# Designing a minibinder against a Metarhizium rileyi proteasome chaperone domain

The target is a 20S proteasome chaperone domain-containing protein from Metarhizium rileyi, possibly just one domain of it: MATGNEALNFSIPLPHSLNTRIYIRLNTQAKAIVLSLTTSTQDELAALKPMGSFVYALPNRFDDKQPLSTTLFSVESSVEFTTRLAKLLARRVKLPVYVTNSMSFADAGMGGTVEEEMMALRNIVEVAVAKLKAAGAGALAVNGESSNI

The starting design is a 94-residue minibinder: MSEQLKKGIKKLLKMLEEYFEALKKDDDDDDSEEEFLSYLRAFALAMLLNQEYLKSDPKMAKFIKDLKKAYYTTSPDDDNAIDKYLKAIKKFLK

Computed backbone of the complex, before any changes:
Amino acid sequence: MATGNEALNFSIPLPHSLNTRIYIRLNTQAKAIVLSLTTSTQDELAALKPMGSFVYALPNRFDDKQPLSTTLFSVESSVEFTTRLAKLLARRVKLPVYVTNSMSFADAGMGGTVEEEMMALRNIVEVAVAKLKAAGAGALAVNGESSNI
Amino acid sequence: MSEQLKKGIKKLLKMLEEYFEALKKDDDDDDSEEEFLSYLRAFALAMLLNQEYLKSDPKMAKFIKDLKKAYYTTSPDDDNAIDKYLKAIKKFLK
Repeated sequence: MATGNEALNFSIPLPHSLNTRIYIRLNTQAKAIVLSLTTSTQDELAALKPMGSFVYALPNRFDDKQPLSTTLFSVESSVEFTTRLAKLLARRVKLPVYVTNSMSFADAGMGGTVEEEMMALRNIVEVAVAKLKAAGAGALAVNGESSNI
Repeated sequence: MSEQLKKGIKKLLKMLEEYFEALKKDDDDDDSEEEFLSYLRAFALAMLLNQEYLKSDPKMAKFIKDLKKAYYTTSPDDDNAIDKYLKAIKKFLK
């Protein structure tokens, strides 16, 4: 039964990369989401990955369009992306979200352009929302479904 | 690593405590403790998902052990669940 607590592990392509994928661990608690991301090639997957930036986002009870965030640990190269991801997901699912992110865009096809980062951000949010809907978080995901990211 | 995390976790706890104090005043929300517990459990899980990396810092290893104990031994029905998580976190913050 997919109520309250789910653990989902999956991967999606890093934009324009031949061999590097984004590995995602998505967990639900009763009223909170935990998302952990890293990038890896398949042959490096067993290597220890860093935690990366750690951000918490809380949807505003009275303003669904501007979640609050708190940085728990900052890595300069990833903290802005991690914050944007946490806030977007919190807005979409109407739940607080914890994100740890050690992705690197170095292996993206053009080396991590703004376009590649935005593509990754969009892809992560859409797949996370889809997985949450499929896992039976439907009431929350249905209420928060939006095509404008 | 441990000093930045302490600062961040202090900010997190302050925000959560203020949020839940506001919930108590705003209405008769009977599930506010369940919500608070969910937030603390999710924080612990986020740390535990990264435990192999975090344990490389000796100051973090003790905190990880305490969070792991709270996460895996605290029943959702335990009336003291919130206090068990807060005890582990506040011990690290000292």

The site is a stretch of target strands and their neighboring loops. Binder helix 1 lies along target Tyr56, Leu58, Thr70, Leu72 and Phe73, while helix 2 runs from target Lys31 past Tyr98 and Phe54 to Met51. Nothing was tested in a laboratory, so all structures and effects on binding are computed predictions.

Each trial alters the best design so far, and mutations always refer to the binder.

## E34Q

Does E34Q leave binding unchanged? Yes, predicted binding is about the same. Binder Glu34, in helix 2, only grazes target Lys31, and the neutral glutamine finds no lasting partner. The charge here seems to contribute little, and the starting design stays.

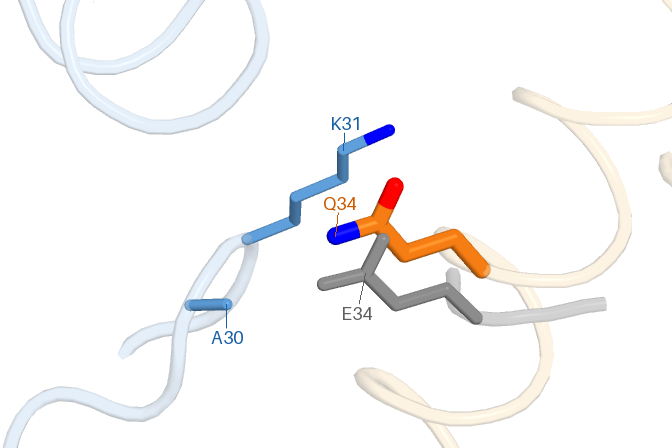
E34Q is shown near target Ala30 and Lys31, with the old side chain in gray, the new one in orange and target residues in blue. Here and below, any dashes link polar atoms that lie close in one sampled model; a bond that most other predictions lack is treated as absent in the text.

## L5M

Could L5M weaken the interaction with the target? Unlikely; it is predicted to strengthen it. In binder helix 1, Leu5 rests against target Phe73, whereas Met5 also reaches Phe54 and Leu72. Methionine is longer, unbranched and flexible, which probably lets it fit among these hydrophobic side chains. The backbone of binder Gly8 also gains a hydrogen bond to target Thr70. L5M is carried forward into the best design so far.

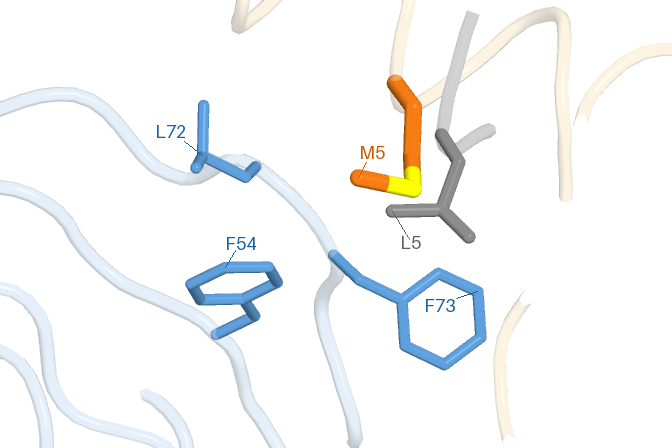
L5M is shown with target Phe54, Leu72 and Phe73.

## Y39L

Is Y39L likely to make the binder stickier toward the target? No, its predicted hold is much the same. Binder Tyr39, in helix 2, touches target Lys31, Leu58 and Pro96. Leucine keeps Pro96, exchanges the others for Tyr56 and forms a backbone hydrogen bond with Tyr98. This looks like an even trade, suggesting that the ring is dispensable. The mutation is not kept.

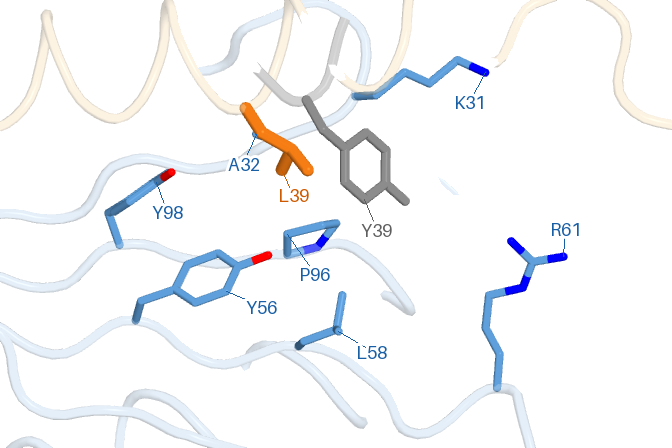
Y39L is shown with target Lys31, Tyr56, Leu58, Pro96 and Tyr98.

## A42N+F43Y+N50F

Does the A42N+F43Y+N50F variant hold on to the target more tightly? Seemingly not; its modelled grip loosens. All three mutations lie in binder helix 2. Asn42 settles against target Ala32, which alanine only brushed, and Tyr43 adds a backbone hydrogen bond to its contact with target Tyr98. Position 50 leaves target Met51 for Val34, Phe54 and Thr100. These gains do not explain the decline, although binder Met5 does lose target Leu72. No single mutation can be blamed, and the set is dropped.

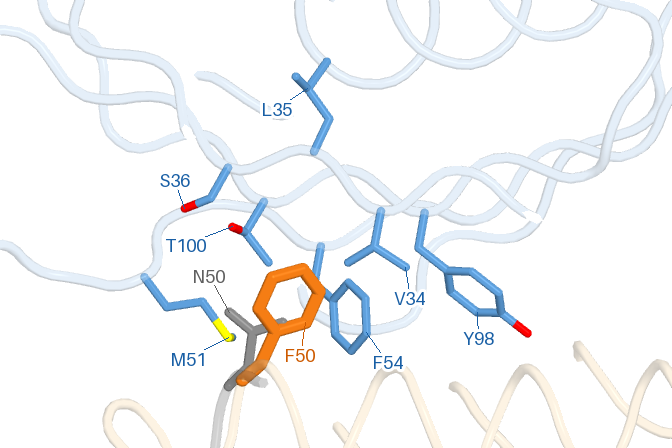
N50F is shown with target Val34, Met51, Phe54 and Thr100.

## I9Y+K11V+Y53N

Does I9Y+K11V+Y53N leave binding unchanged? No, predicted binding falls sharply. In binder helix 1, Tyr9 meets target Leu72 more fully than isoleucine did, but Val11 hardly reaches target Thr70, where lysine rested. In helix 2, Asn53 keeps tyrosine's contact with target Pro50 and its hydrogen bond to the Lys49 backbone, yet loses Met51. Removing the ring may leave that hydrophobic loop poorly covered, though the three effects cannot be separated. None is kept.

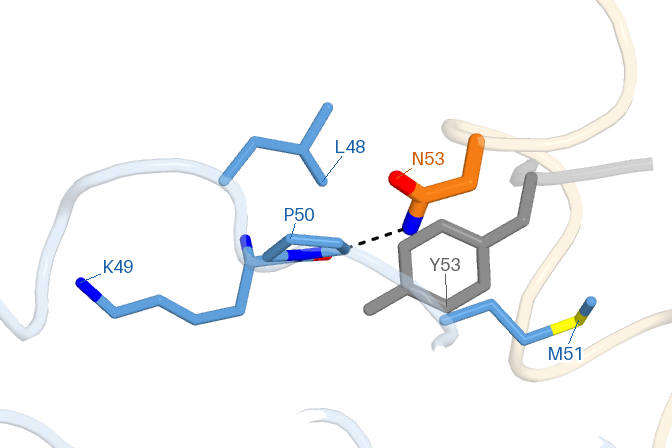
Y53N is shown with target Lys49, Pro50 and Met51.

## L16W+F43W+L49W

Could L16W+F43W+L49W weaken the interaction with the target? Unlikely; it is expected to stay similar. In binder helix 1, position 16 moves from target Leu58 to Tyr56, making a hydrogen bond there. In helix 2, Trp43 adds target Phe54 to Tyr98. Trp49 loses leucine's backbone hydrogen bond to target Arg25 but spreads beyond Asn27 and Val34 to Ala7, Arg25, Leu26 and Ser36. The binder shifts on the target, perhaps to accommodate the rings, and the broader contact brings no net benefit. The set is left behind.

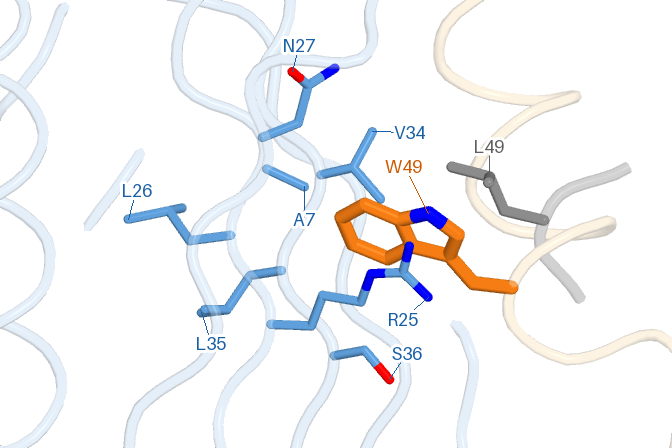
L49W is shown with target Ala7, Arg25, Leu26, Asn27, Val34 and Ser36.

## A22K

Is A22K likely to make the binder stickier toward the target? No, little change is predicted. Binder Ala22, in helix 1, just skims target Phe62. Lysine lies against that ring, presumably using its hydrocarbon stem, while binder Tyr19 rearranges along the same target loop. The extra reach appears tolerated without being useful, so alanine stays.

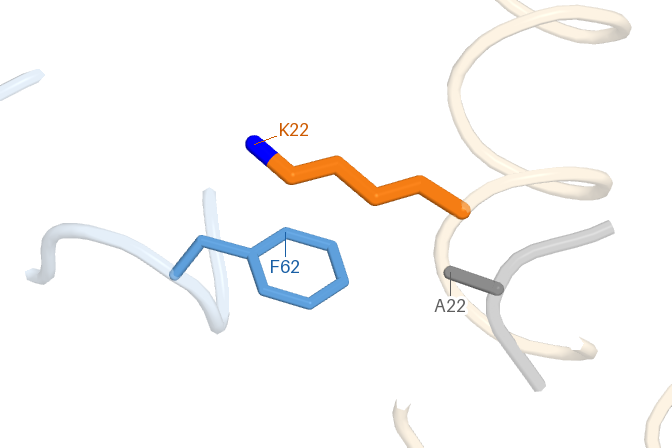
A22K is shown with target Phe62.

## L12H

Does the L12H variant hold on to the target more tightly? Seemingly not; the computed grip is weaker. Binder Leu12, in helix 1, nestles among target Tyr56, Leu72 and Tyr98. Histidine keeps these neighbors and hydrogen-bonds to Tyr98, but binder Met5 slips away from target Phe54 and Leu72. Burying a polar ring in this largely hydrophobic patch probably costs more than the new bond repays. Leucine stays.

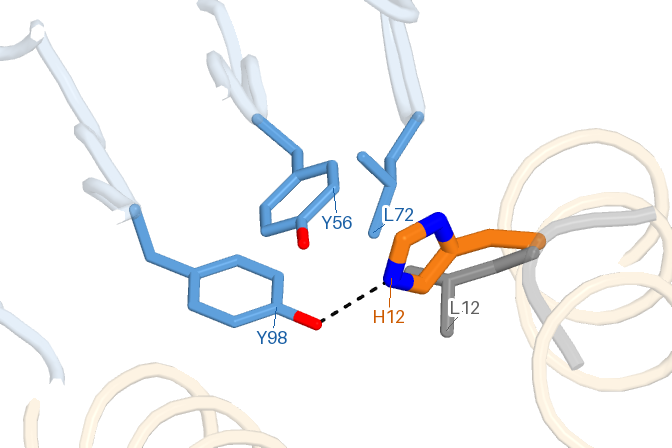
L12H is shown with target Tyr56, Leu72 and Tyr98, the old binder laid onto the new pose.

## N50S

Does N50S leave binding unchanged? Yes, the prediction hardly moves. Binder Asn50, in helix 2, touches target Met51, and the smaller serine touches Phe54 instead. Either small polar side chain seems acceptable here, and asparagine is retained.

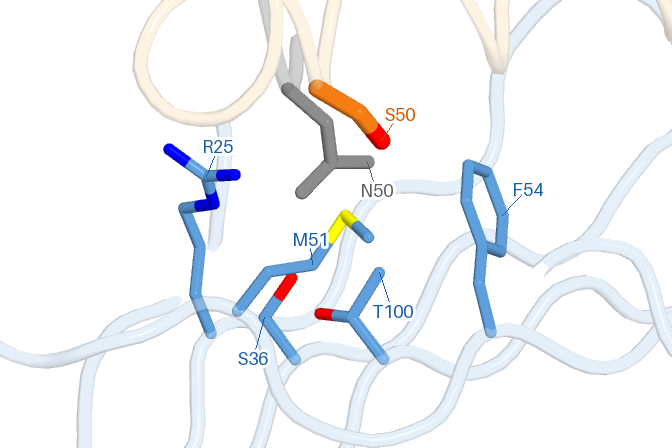
N50S is shown with target Arg25, Ser36, Met51, Phe54 and Thr100.

## A22V

Could A22V weaken the interaction with the target? Yes, it is predicted to weaken it. Valine loses even the faint contact between binder Ala22 and target Phe62, which explains little by itself. Valine branches close to the backbone and suits a helix less well than alanine or the tolerated lysine, so it may unsettle helix 1. The mutation is dropped.

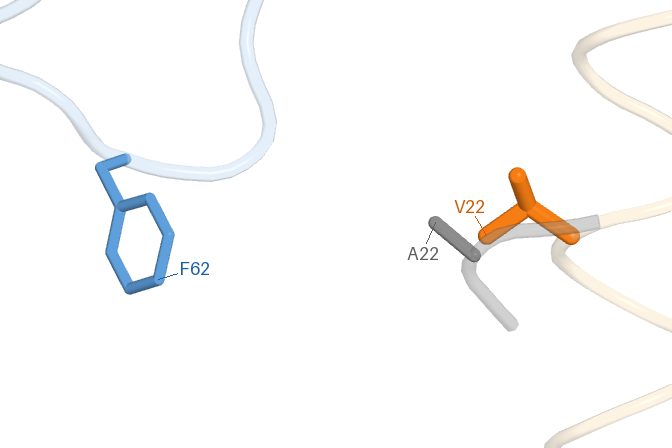
A22V is shown with target Phe62.

## M15L+S38D+F43L

Is M15L+S38D+F43L likely to make the binder stickier toward the target? No, modelled binding stays about level. Binder Met15, in helix 1, spans target Tyr56, Leu58, Leu68, Ser69 and Thr70, while leucine retains only Leu58 and Leu68. In helix 2, Asp38 adds a salt bridge to serine's contact with target Lys31, and Leu43 meets target Tyr98 as phenylalanine did. A gain and a loss may be cancelling. The best design so far stands.

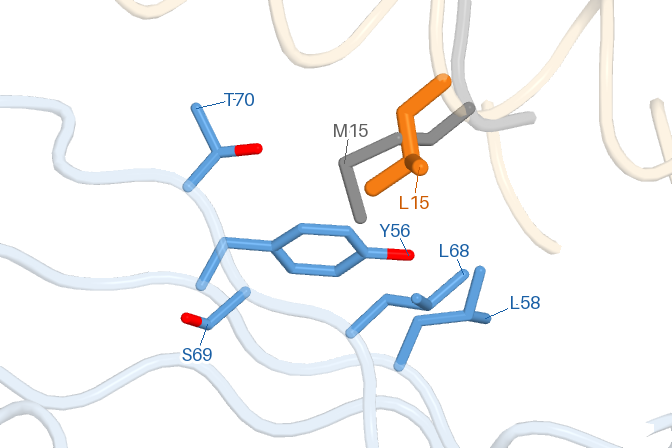
M15L is shown with target Tyr56, Leu58, Leu68, Ser69 and Thr70.

## K11F

Does the K11F variant hold on to the target more tightly? Seemingly not; its predicted hold slackens. Binder Lys11, in helix 1, leans on target Thr70, which phenylalanine scarcely reaches. That contact also vanishes in trials with similar predicted binding, so it is an incomplete explanation. This position may prefer a flexible, water-friendly side chain, which would also fit the earlier set containing valine. Lysine stays.

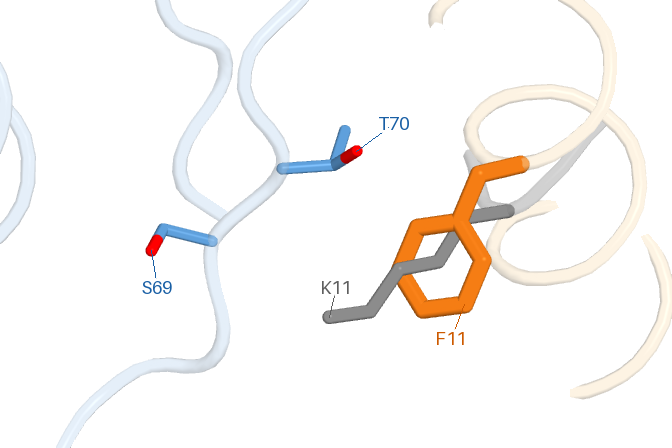
K11F is shown with target Ser69 and Thr70.

## G8F+L12Y+A42W

Does G8F+L12Y+A42W leave binding unchanged? No, a large drop is predicted. In binder helix 1, Phe8 gives up glycine's backbone hydrogen bond to target Thr70 and presses against Thr71, Leu72 and Ser74. Tyr12 keeps target Tyr56 and Leu72, adds Thr70 and, like histidine, hydrogen-bonds to Tyr98. In helix 2, Trp42 replaces alanine's light contacts, meeting target Lys31, Ala32 and Pro96 and hydrogen-bonding to the Ala30 backbone.

Binder Gln4, Lys11 and Met15 all lose contacts. The added bulk may prop the helices out of place, but no one mutation can be singled out. All are dropped.

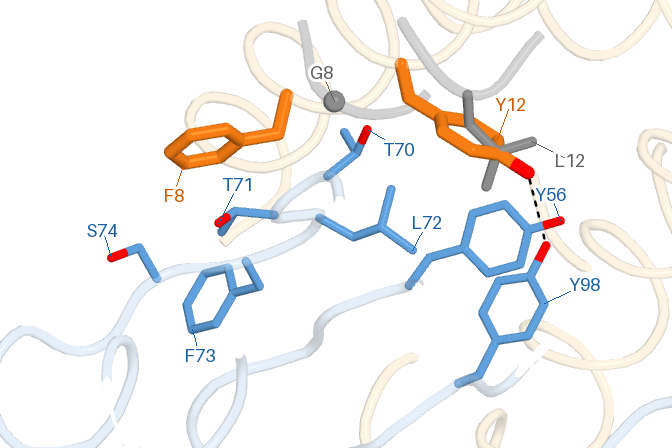
L12Y and G8F are shown with target Tyr56, Thr70, Thr71, Leu72, Ser74 and Tyr98.

## M15Q+D26S+N50M

Could M15Q+D26S+N50M weaken the interaction with the target? Unlikely; computed binding remains similar. Binder Gln15 trades methionine's broad contact for hydrogen bonds to target Thr70 and the Ser69 backbone. In the binder loop, Ser26 brushes target Phe62, where aspartate had no regular partner. Binder position 50 moves from target Met51 to Phe54 and Thr100. The polar groups near position 15 may let hydrogen bonds stand in for hydrophobic contact, although the companion mutations cloud that reading. The set is not adopted.

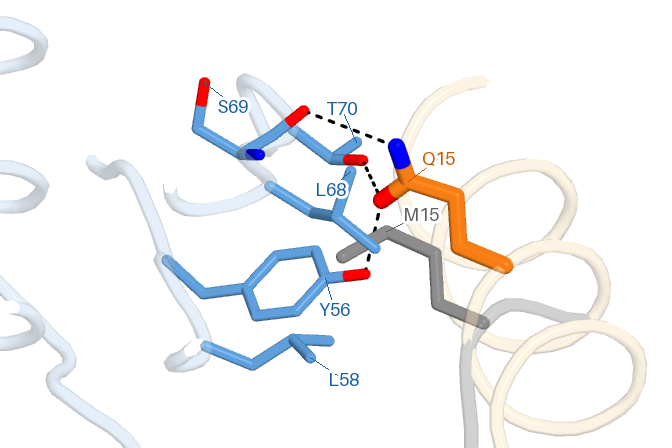
M15Q is shown with target Tyr56, Leu58, Leu68, Ser69 and Thr70.

## S38D+Y39L+A42G

Is S38D+Y39L+A42G likely to make the binder stickier toward the target? Yes, it is predicted to be stickier. In binder helix 2, Asp38 again forms a salt bridge with target Lys31. Leu39 keeps target Pro96 but releases Lys31 and Leu58, and Gly42, like alanine, only skims the target around Ala32 and Tyr98. Binder Phe43 gains a backbone hydrogen bond to target Tyr98, while Gly8 loses its bond to target Thr70.

Smaller side chains may let the helix settle better beside the new charge pair. Still, Y39L alone and the earlier set containing S38D changed little, and A42G is never tried alone, so the credit belongs to the combination. All three join L5M in the best design so far.

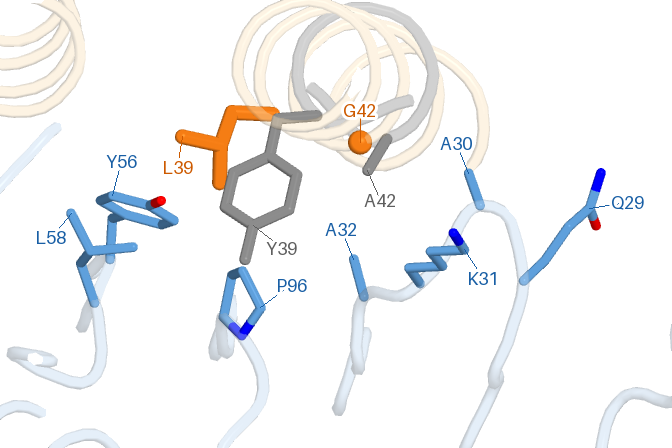
Y39L and A42G are shown with target Lys31, Ala32, Leu58, Pro96 and their neighbors.

## E34R

Does the E34R variant hold on to the target more tightly? Seemingly not; its predicted grip stays similar. Binder Glu34 makes only glancing contact with target Lys31, and arginine makes none that persists. Binder Tyr71 also loses its hydrogen bond to target Gln29. With negative, neutral and positive side chains faring alike, position 34 appears peripheral. Glutamate stays.

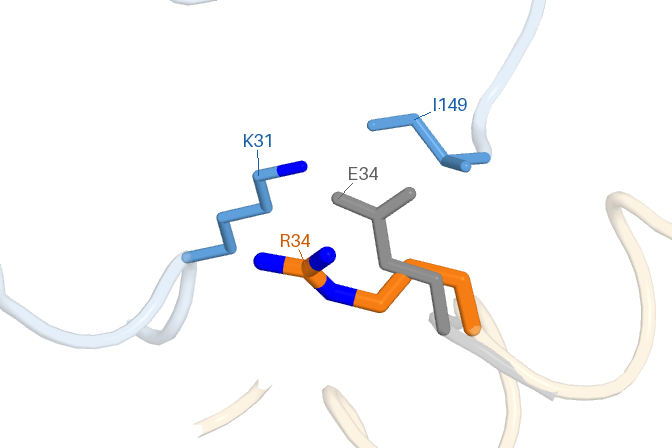
E34R is shown with target Lys31 and Ile149.

## What this target wants from a binder

The best design overall carries L5M+S38D+Y39L+A42G: MSEQMKKGIKKLLKMLEEYFEALKKDDDDDDSEEEFLDLLRGFALAMLLNQEYLKSDPKMAKFIKDLKKAYYTTSPDDDNAIDKYLKAIKKFLK

It is predicted to bind far better than the starting design, and its interface is modelled with confidence.

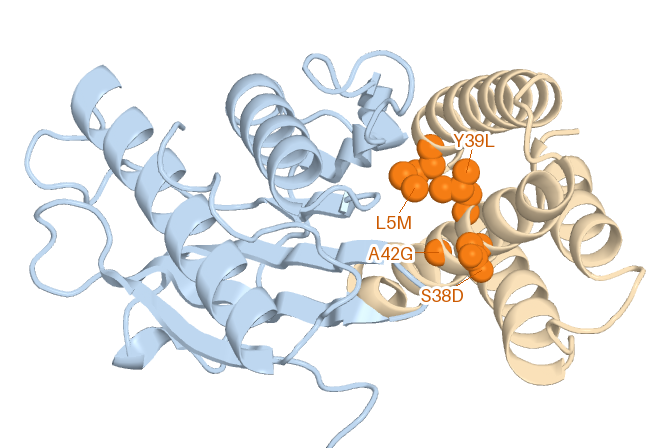
The whole final complex shows the target in pale blue and the binder in pale orange, with side chains that differ from the start as orange spheres.

Along binder helix 1, the predictions favor a flexible methionine at position 5 against target Phe54, Leu72 and Phe73, the only gain traced to a single mutation. They also favor a nonpolar leucine at position 12 against target Tyr56 and Leu72. Binder Met15, Leu16 and Tyr19 extend this surface toward target Leu58 and Phe62, with some latitude at positions 15 and 16.

Along helix 2, they favor an acidic Asp38 facing target Lys31, together with a compact Leu39 on target Pro96 and a minimal Gly42. Binder Phe43 and Ala46 cover target Tyr98, Met47 meets target Phe54, and Tyr53 and Leu54 cover target Met51. Polar links include binder Glu35 to target Arg61 and binder Asn50 to target Arg25 and Ser36, though serine also serves at position 50.

The predictions argue against histidine at binder position 12, phenylalanine at 11 and valine at 22. Less certainly, because these changes came in groups, they discourage bulk at 8 and 42 and removal of the ring at 53. Throughout, extra contacts or hydrogen bonds alone do not ensure better predicted binding.